Substitutions in a minibinder against an RNA signal recognition particle protein

The binder covered a largely nonpolar surface, rich in methionine and aromatic residues, formed by helices, strands and a long loop of the target. That target was a protein chain designated RNA signal recognition particle, possibly a single domain of it. All structures and outcomes were computed, with each variant judged from its modelled interface rather than by experiment.

Target sequence: MAKYVDGFVLTVPKKNMAQYRKMAMQASKIFLKHGALEYKECVGDDMNIDWALPFPKLTKAKSDEVIVFSWITYKSRAARDRANKAMMNDPKMKEMSPDKMPFNMKRMAYGGFKTIVDK

Starting binder, 87 residues: MGAIVAAAGAFLAELLRVASEEELEEMVEQYGNADEVAEKVKLAFKFFEAASDDEKLKKKVLKKVKKHLKRLKRLARRARRSGLPPR

The two are predicted to dock like this:
């Protein structure tokens, strides 16, 4: 019964994917500890679509970048807001703080979504 | 991984909307104490800084963060004095 979803579409330089995956694994544990129901990170694969807006065009992905589609599901908007606050209180988040993230926040689309079909 | 930056960004956005010392005290009450809020502010800014290449935006946000950190430092000192014996 996941009534709320945070969604992310971003580009990550290919050379940074090892760091990205490592940090994503660490982040997933913290979010799931604090009430996330599901945490997914997915890399683009079948992207050559000529009958719709393809993700490479939507994201303006460069040839040396990977497109990542990710989401976190929650029971409610309130649960999602509590999880985000709890992340800032978790000492493991301080342990993760890098000098440089493996991606640029300006290359990230982010938003919260209400579930309208839940199967 | 974007979720870490989003959590830090949401906290910073909440801080940056604070317009008065009274509102800052309300935020402190919600999150625990002034020292804890100050640590969260520093951590959130570190993630924002690590994820951004916009030097003008970083400078603008840092200026506001420094103002709030000074206020939080005062609140923390005030809270420590609240244990003084009654007269």

In the starting model, the backbone of binder M1 formed hydrogen bonds with target Y20, Y39 and E41. The binder's first helix lay against the nonpolar surface, while its third ran from target M88 along the loop to M105. Each variant was built on and compared with the current lead, initially the starting design.

The first substitution, A44L, replaced a third-helix alanine that only grazed target M88. Predicted binding was weaker. The leucine rested against M88, but binder E39 lost its salt bridge to target K94 and binder M1 lost contact with target P102. The added bulk may have shifted the helix.

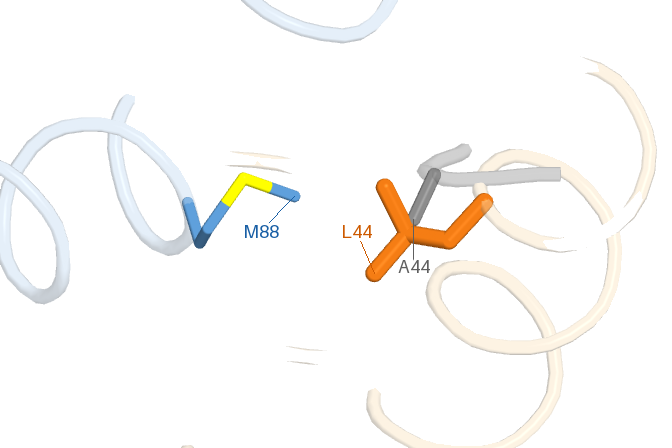
A44L beside target M88, with the old side chain in gray, the new one in orange and target residues in blue. These views use one predicted model apiece and draw its polar contacts as dashes; the description keeps to bonds found in a majority of the models.

L84G removed a side chain from the binder's tail, where it had no consistent contact with the target. Predicted affinity was essentially unchanged. The glycine also stayed clear, suggesting that this position contributed little.

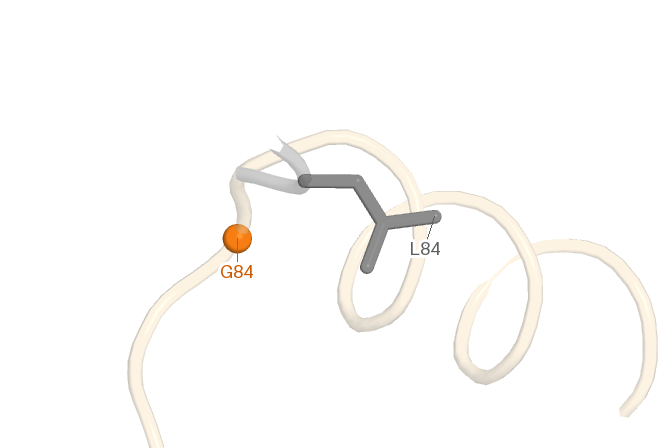
L84G, with the old binder laid onto the new pose and no target residue close enough to draw.

A3S added a hydroxyl to a first-helix alanine lying against target F8 and F31. Predicted binding stayed about the same. The serine kept those contacts and formed a hydrogen bond with target Y39, while the backbone of binder M1 lost its own bond to Y39. One bond probably just replaced the other.

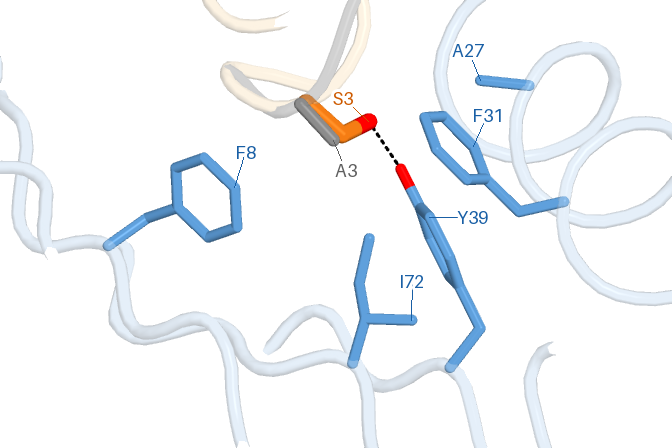
A3S among target F8, A27, F31, Y39 and I72.

The next variant paired E14M, away from the interface, with S52Y, at a loop serine that brushed target N104 and M105. The pair was predicted to destabilize the complex. The tyrosine reached target M105 and K106, but binder F48 left M105 and binder M1 lost its hydrogen bond to target Y20. Since binder M14 made no contact, the bulky ring was the likelier cause, although neither change was tested alone.

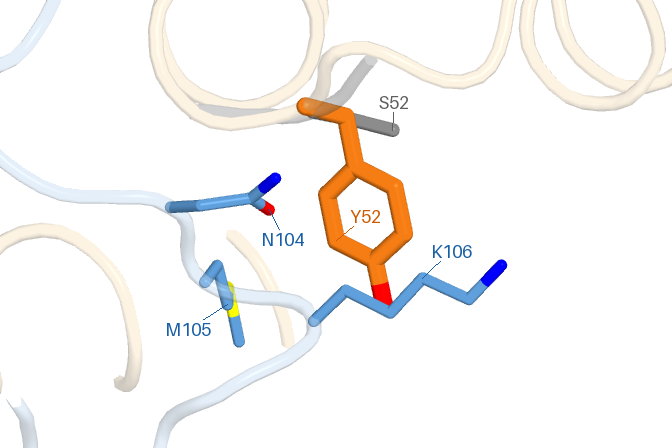
S52Y beside target N104, M105 and K106.

A3S, at the alanine facing target F8 and F31, was then combined with M27L, at a second-helix position off the interface. Predicted affinity held level. The serine again took over the bond to target Y39, and the leucine made no contact. Salt bridges from binder E39 and D54 disappeared without evident cost.

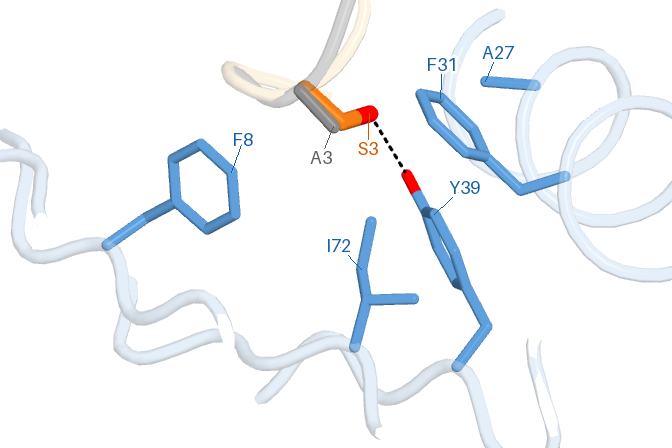
A3S with target F8, A27, F31, Y39 and I72.

S20D and M27L changed a loop serine and a helical methionine, neither in regular contact with the target. No appreciable change in affinity was predicted. Both new residues remained off the interface. The bridge from binder E39 to target K94 vanished again, suggesting that it mattered little.

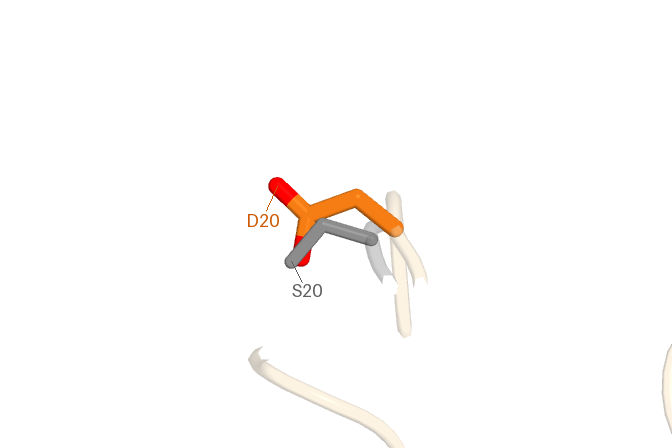
S20D, with no target residue near enough to draw.

K46E reversed the charge of a third-helix lysine that leaned on target S97 and formed a hydrogen bond with it. Predicted binding was comparable to that of the current lead. The glutamate retained a hydrogen bond, plausibly because a serine hydroxyl can act as either donor or acceptor.

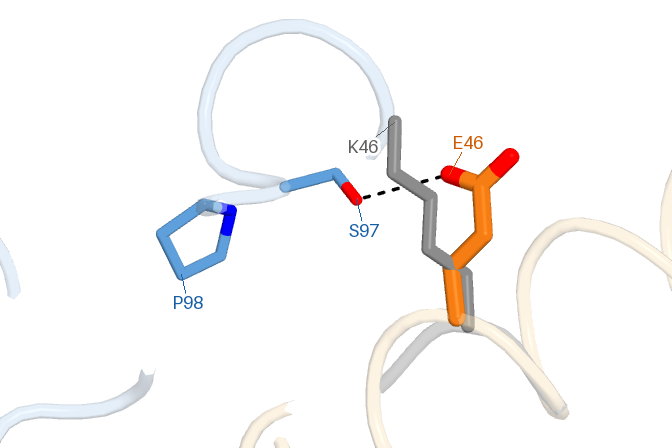
K46E near target S97 and P98.

L43D and K46T altered a leucine nestled against target M88, M93 and K94, together with the lysine bonded to target S97. Predicted affinity fell. The aspartate touched only K94, and the threonine hardly reached S97. Placing a charge beside methionines probably sacrificed useful nonpolar contact, though the lost hydrogen bond could also have contributed.

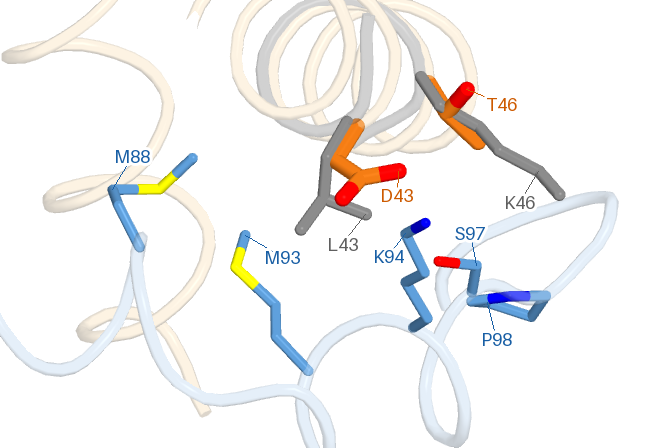
L43D and K46T with target M88, M93, K94, S97 and P98.

K40R and F48M came next, both in the third helix. The lysine had touched target M88 and N89, forming a hydrogen bond with N89, and the phenylalanine had met target M105. Predicted binding showed no real change. The arginine added hydrogen bonds to the backbone of M88 and N89, and the methionine kept the M105 contact. Each apparently filled much the same role as its predecessor.

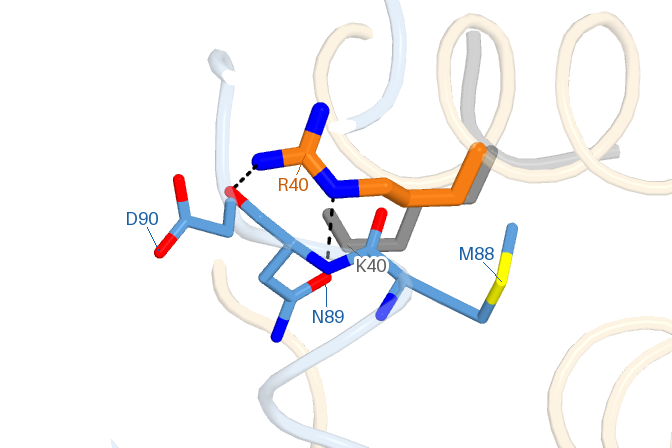
K40R beside target M88, N89 and D90.

G2R placed an arginine at the start of the first helix, where glycine had made glancing contact with target F8, Y20, F103 and M108. The substitution was expected to reduce affinity sharply. The binder could no longer be placed reliably, so new contacts could not be assigned. A long, charged side chain probably had no room among these largely nonpolar residues.

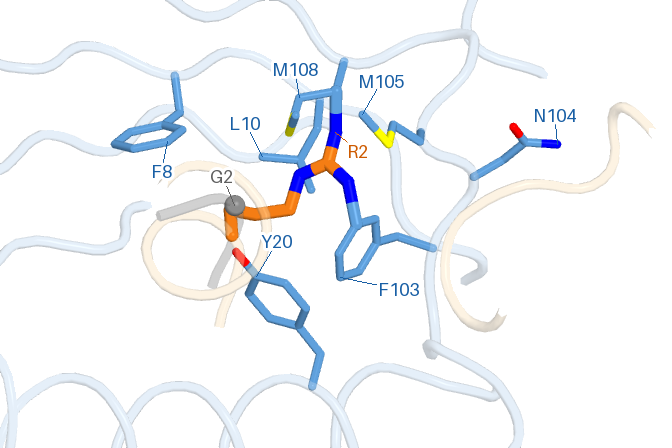
G2R with target F8, L10, Y20, F103, N104, M105 and M108.

A8V enlarged a first-helix alanine that skimmed target M88, and K40R again replaced the lysine contacting target M88 and N89. Predicted affinity remained similar. The valine now pressed against M88, whereas the arginine touched only N89, without a hydrogen bond. A gain and a loss may have cancelled.

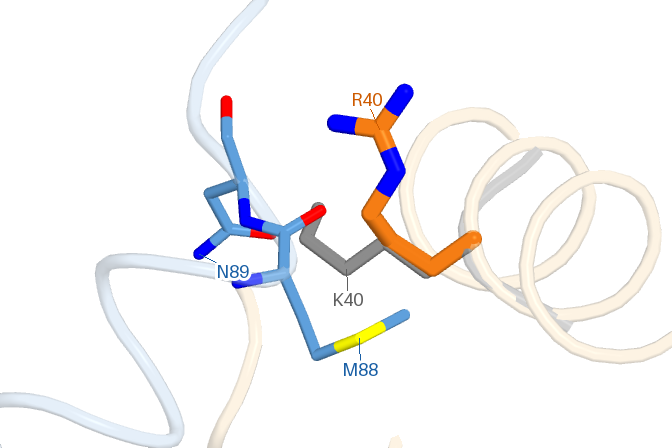
K40R near target M88 and N89.

A6L and Y31F changed a first-helix alanine touching target Y110 and a second-helix tyrosine lying against target K85. Together they weakened predicted binding. The leucine reached target F8 as well as Y110, but the phenylalanine drew away from K85, and binder M1 lost its hydrogen bond to target Y20. Either crowding near the N-terminus or removal of the hydroxyl could have been responsible.

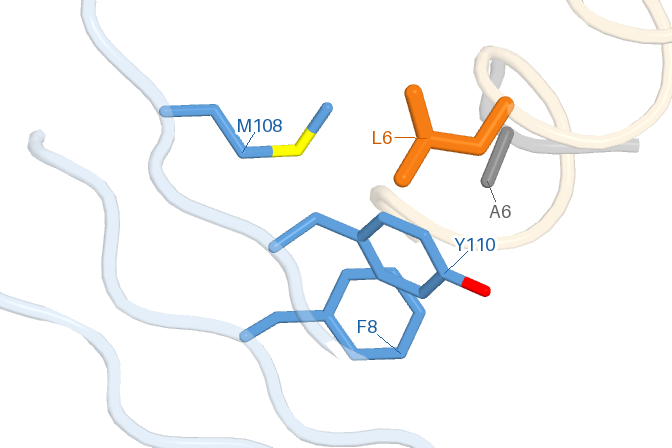
A6L with target F8, M108 and Y110.

A50S modified a third-helix alanine that touched target K100 and shared a backbone hydrogen bond with target M101. The predicted stability of the complex was about the same. The serine preserved both interactions and added contact with target P98, presumably being small enough to leave the backbone in place.

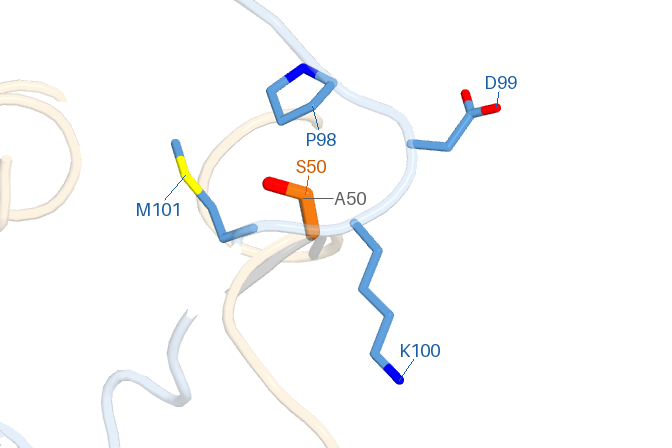
A50S alongside target P98, D99, K100 and M101.

K40Q put a neutral amide in place of the lysine that touched target M88 and N89 and bonded to the latter. Predicted binding was stronger, and this variant became the current lead. The glutamine kept the M88 contact and the N89 hydrogen bond. Elsewhere, binder A6 gained target F8, binder A7 gained target M87, and binder D53 replaced D54 in the salt bridge to target K106. The benefit may therefore have come from a small reseating of the binder.

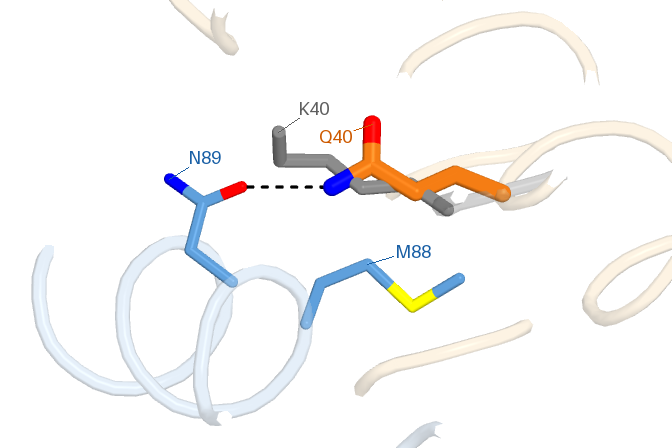
K40Q beside target M88 and N89.

Q40Y then exchanged that glutamine, which touched target M88 and bonded to target N89, for an aromatic residue. Predicted affinity dropped, and the glutamine was retained. The tyrosine contacted both residues and still formed a hydrogen bond with N89, so the contacts did not explain the decline.

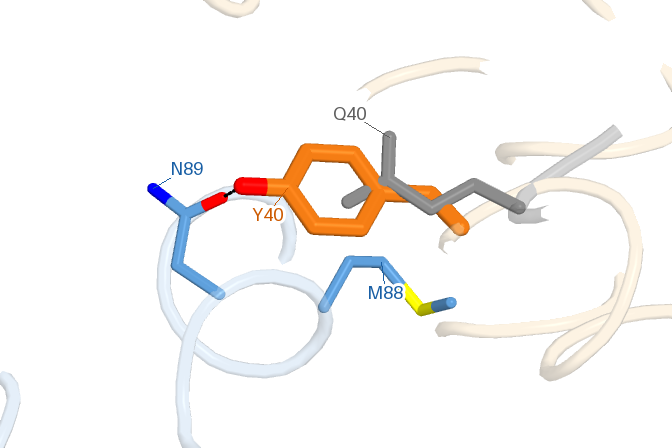
Q40Y beside target M88 and N89.

A51P and D53S changed an alanine at the end of the third helix, resting on target M105, and the loop aspartate paired with target K106. Predicted binding was neither clearly stronger nor weaker. The proline touched M105 and K106, while the serine disengaged. Either the salt bridge contributed little or the proline compensated for it.

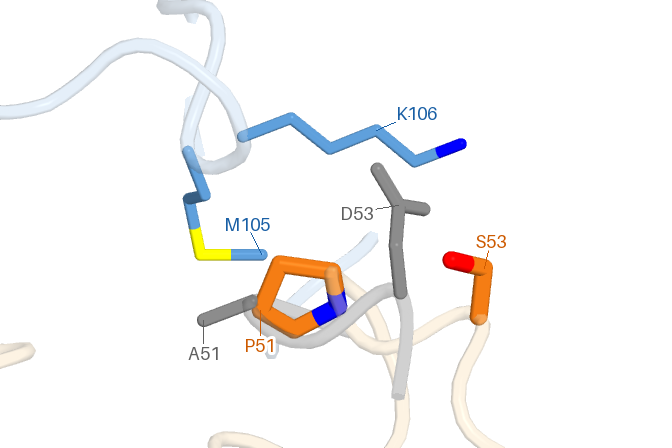
A51P and D53S with target M105 and K106.

A44E introduced a charge at the alanine that lightly touched target M88. It was predicted to destabilize the complex severely. The glutamate lay against M88, binder Q40 lost its bond to target N89, and binder L43 left target M93. Binder K58 also approached the like-charged target K106. Together with A44L, this suggested a tight site where bulk was costly and a poorly solvated charge more so.

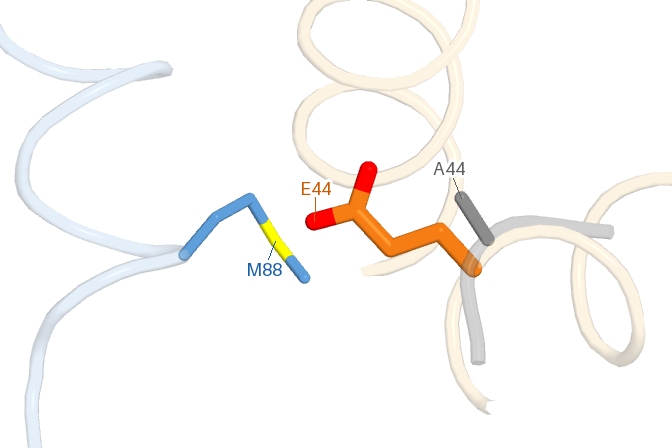
A44E beside target M88.

V5M lengthened a first-helix valine that touched target M105 and M108 in the current lead, while Q40K restored lysine in place of the glutamine facing target M88 and N89. The combination was expected to enhance affinity and became the current lead. The methionine reached target F103 as well as M105 and M108, and the lysine bonded to N89 and the M88 backbone. Binder A7 and Y31 also gained contact with M88. The long, flexible methionine probably filled its nonpolar pocket better than the branched valine had.

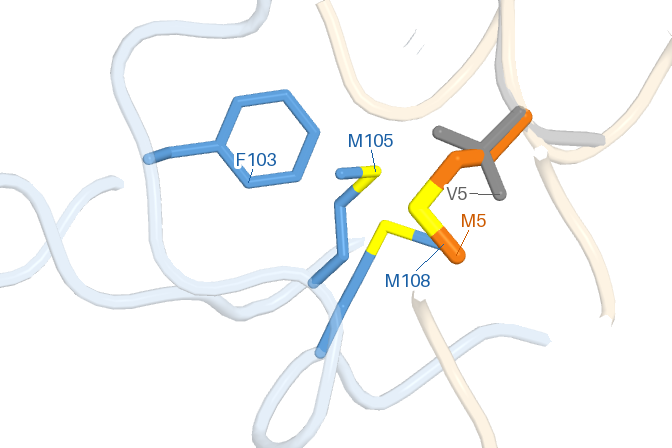
V5M among target F103, M105 and M108.

F11I and A50T replaced a first-helix phenylalanine lying against target M88 and the alanine that now touched target M105. Predicted affinity fell. The isoleucine kept the M88 contact, and the threonine kept M105 while adding target P98 and a backbone hydrogen bond to target K106. However, binder Y31 lost M88. Looser packing around that methionine was a possible cause, but the substitutions were not separated.

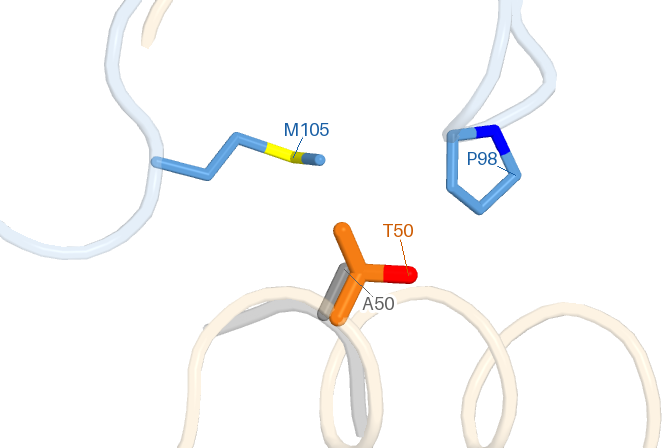
A50T with target P98 and M105.

The best design overall came from V5M with Q40K. Because position 40 had returned to lysine, it differed from the start only by V5M, which therefore accounted for its far stronger predicted binding relative to the starting design. Methionine at position 5 was not tested with glutamine at 40.

Final binder: MGAIMAAAGAFLAELLRVASEEELEEMVEQYGNADEVAEKVKLAFKFFEAASDDEKLKKKVLKKVKKHLKRLKRLARRARRSGLPPR

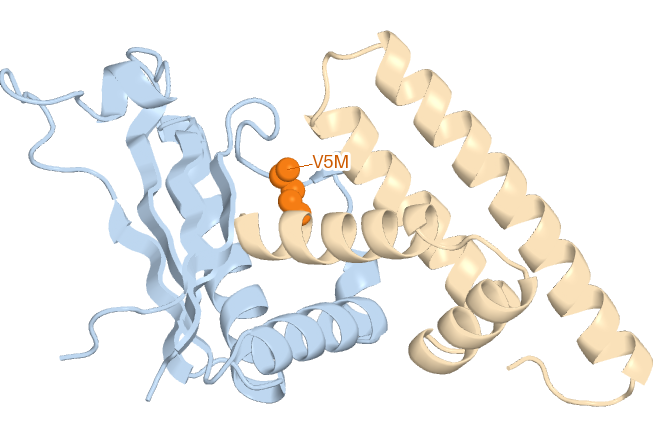
The final complex, with the target in pale blue, the binder in pale orange and the side chain that differs from the start as orange spheres.

For this target, the predictions favored a close nonpolar fit over additional polar contacts. Binder position 5 was best served by methionine, reaching target F103, M105 and M108. Binder M1, I4 and F47 made extensive contacts but were never varied. Results from paired substitutions supported, less firmly, keeping A6, F11, Y31 and L43. Position 40 suited a flexible polar side chain able to bond to target N89, with glutamine preferred to both lysine and tyrosine while position 5 was valine. Positions 3 and 50 accepted alanine or serine, and individual peripheral salt bridges appeared dispensable. The predictions most clearly favored keeping glycine at 2 and alanine at 44, and argued against bulk or charge at those sites, probably along with a large ring at 52 or an acid at 43.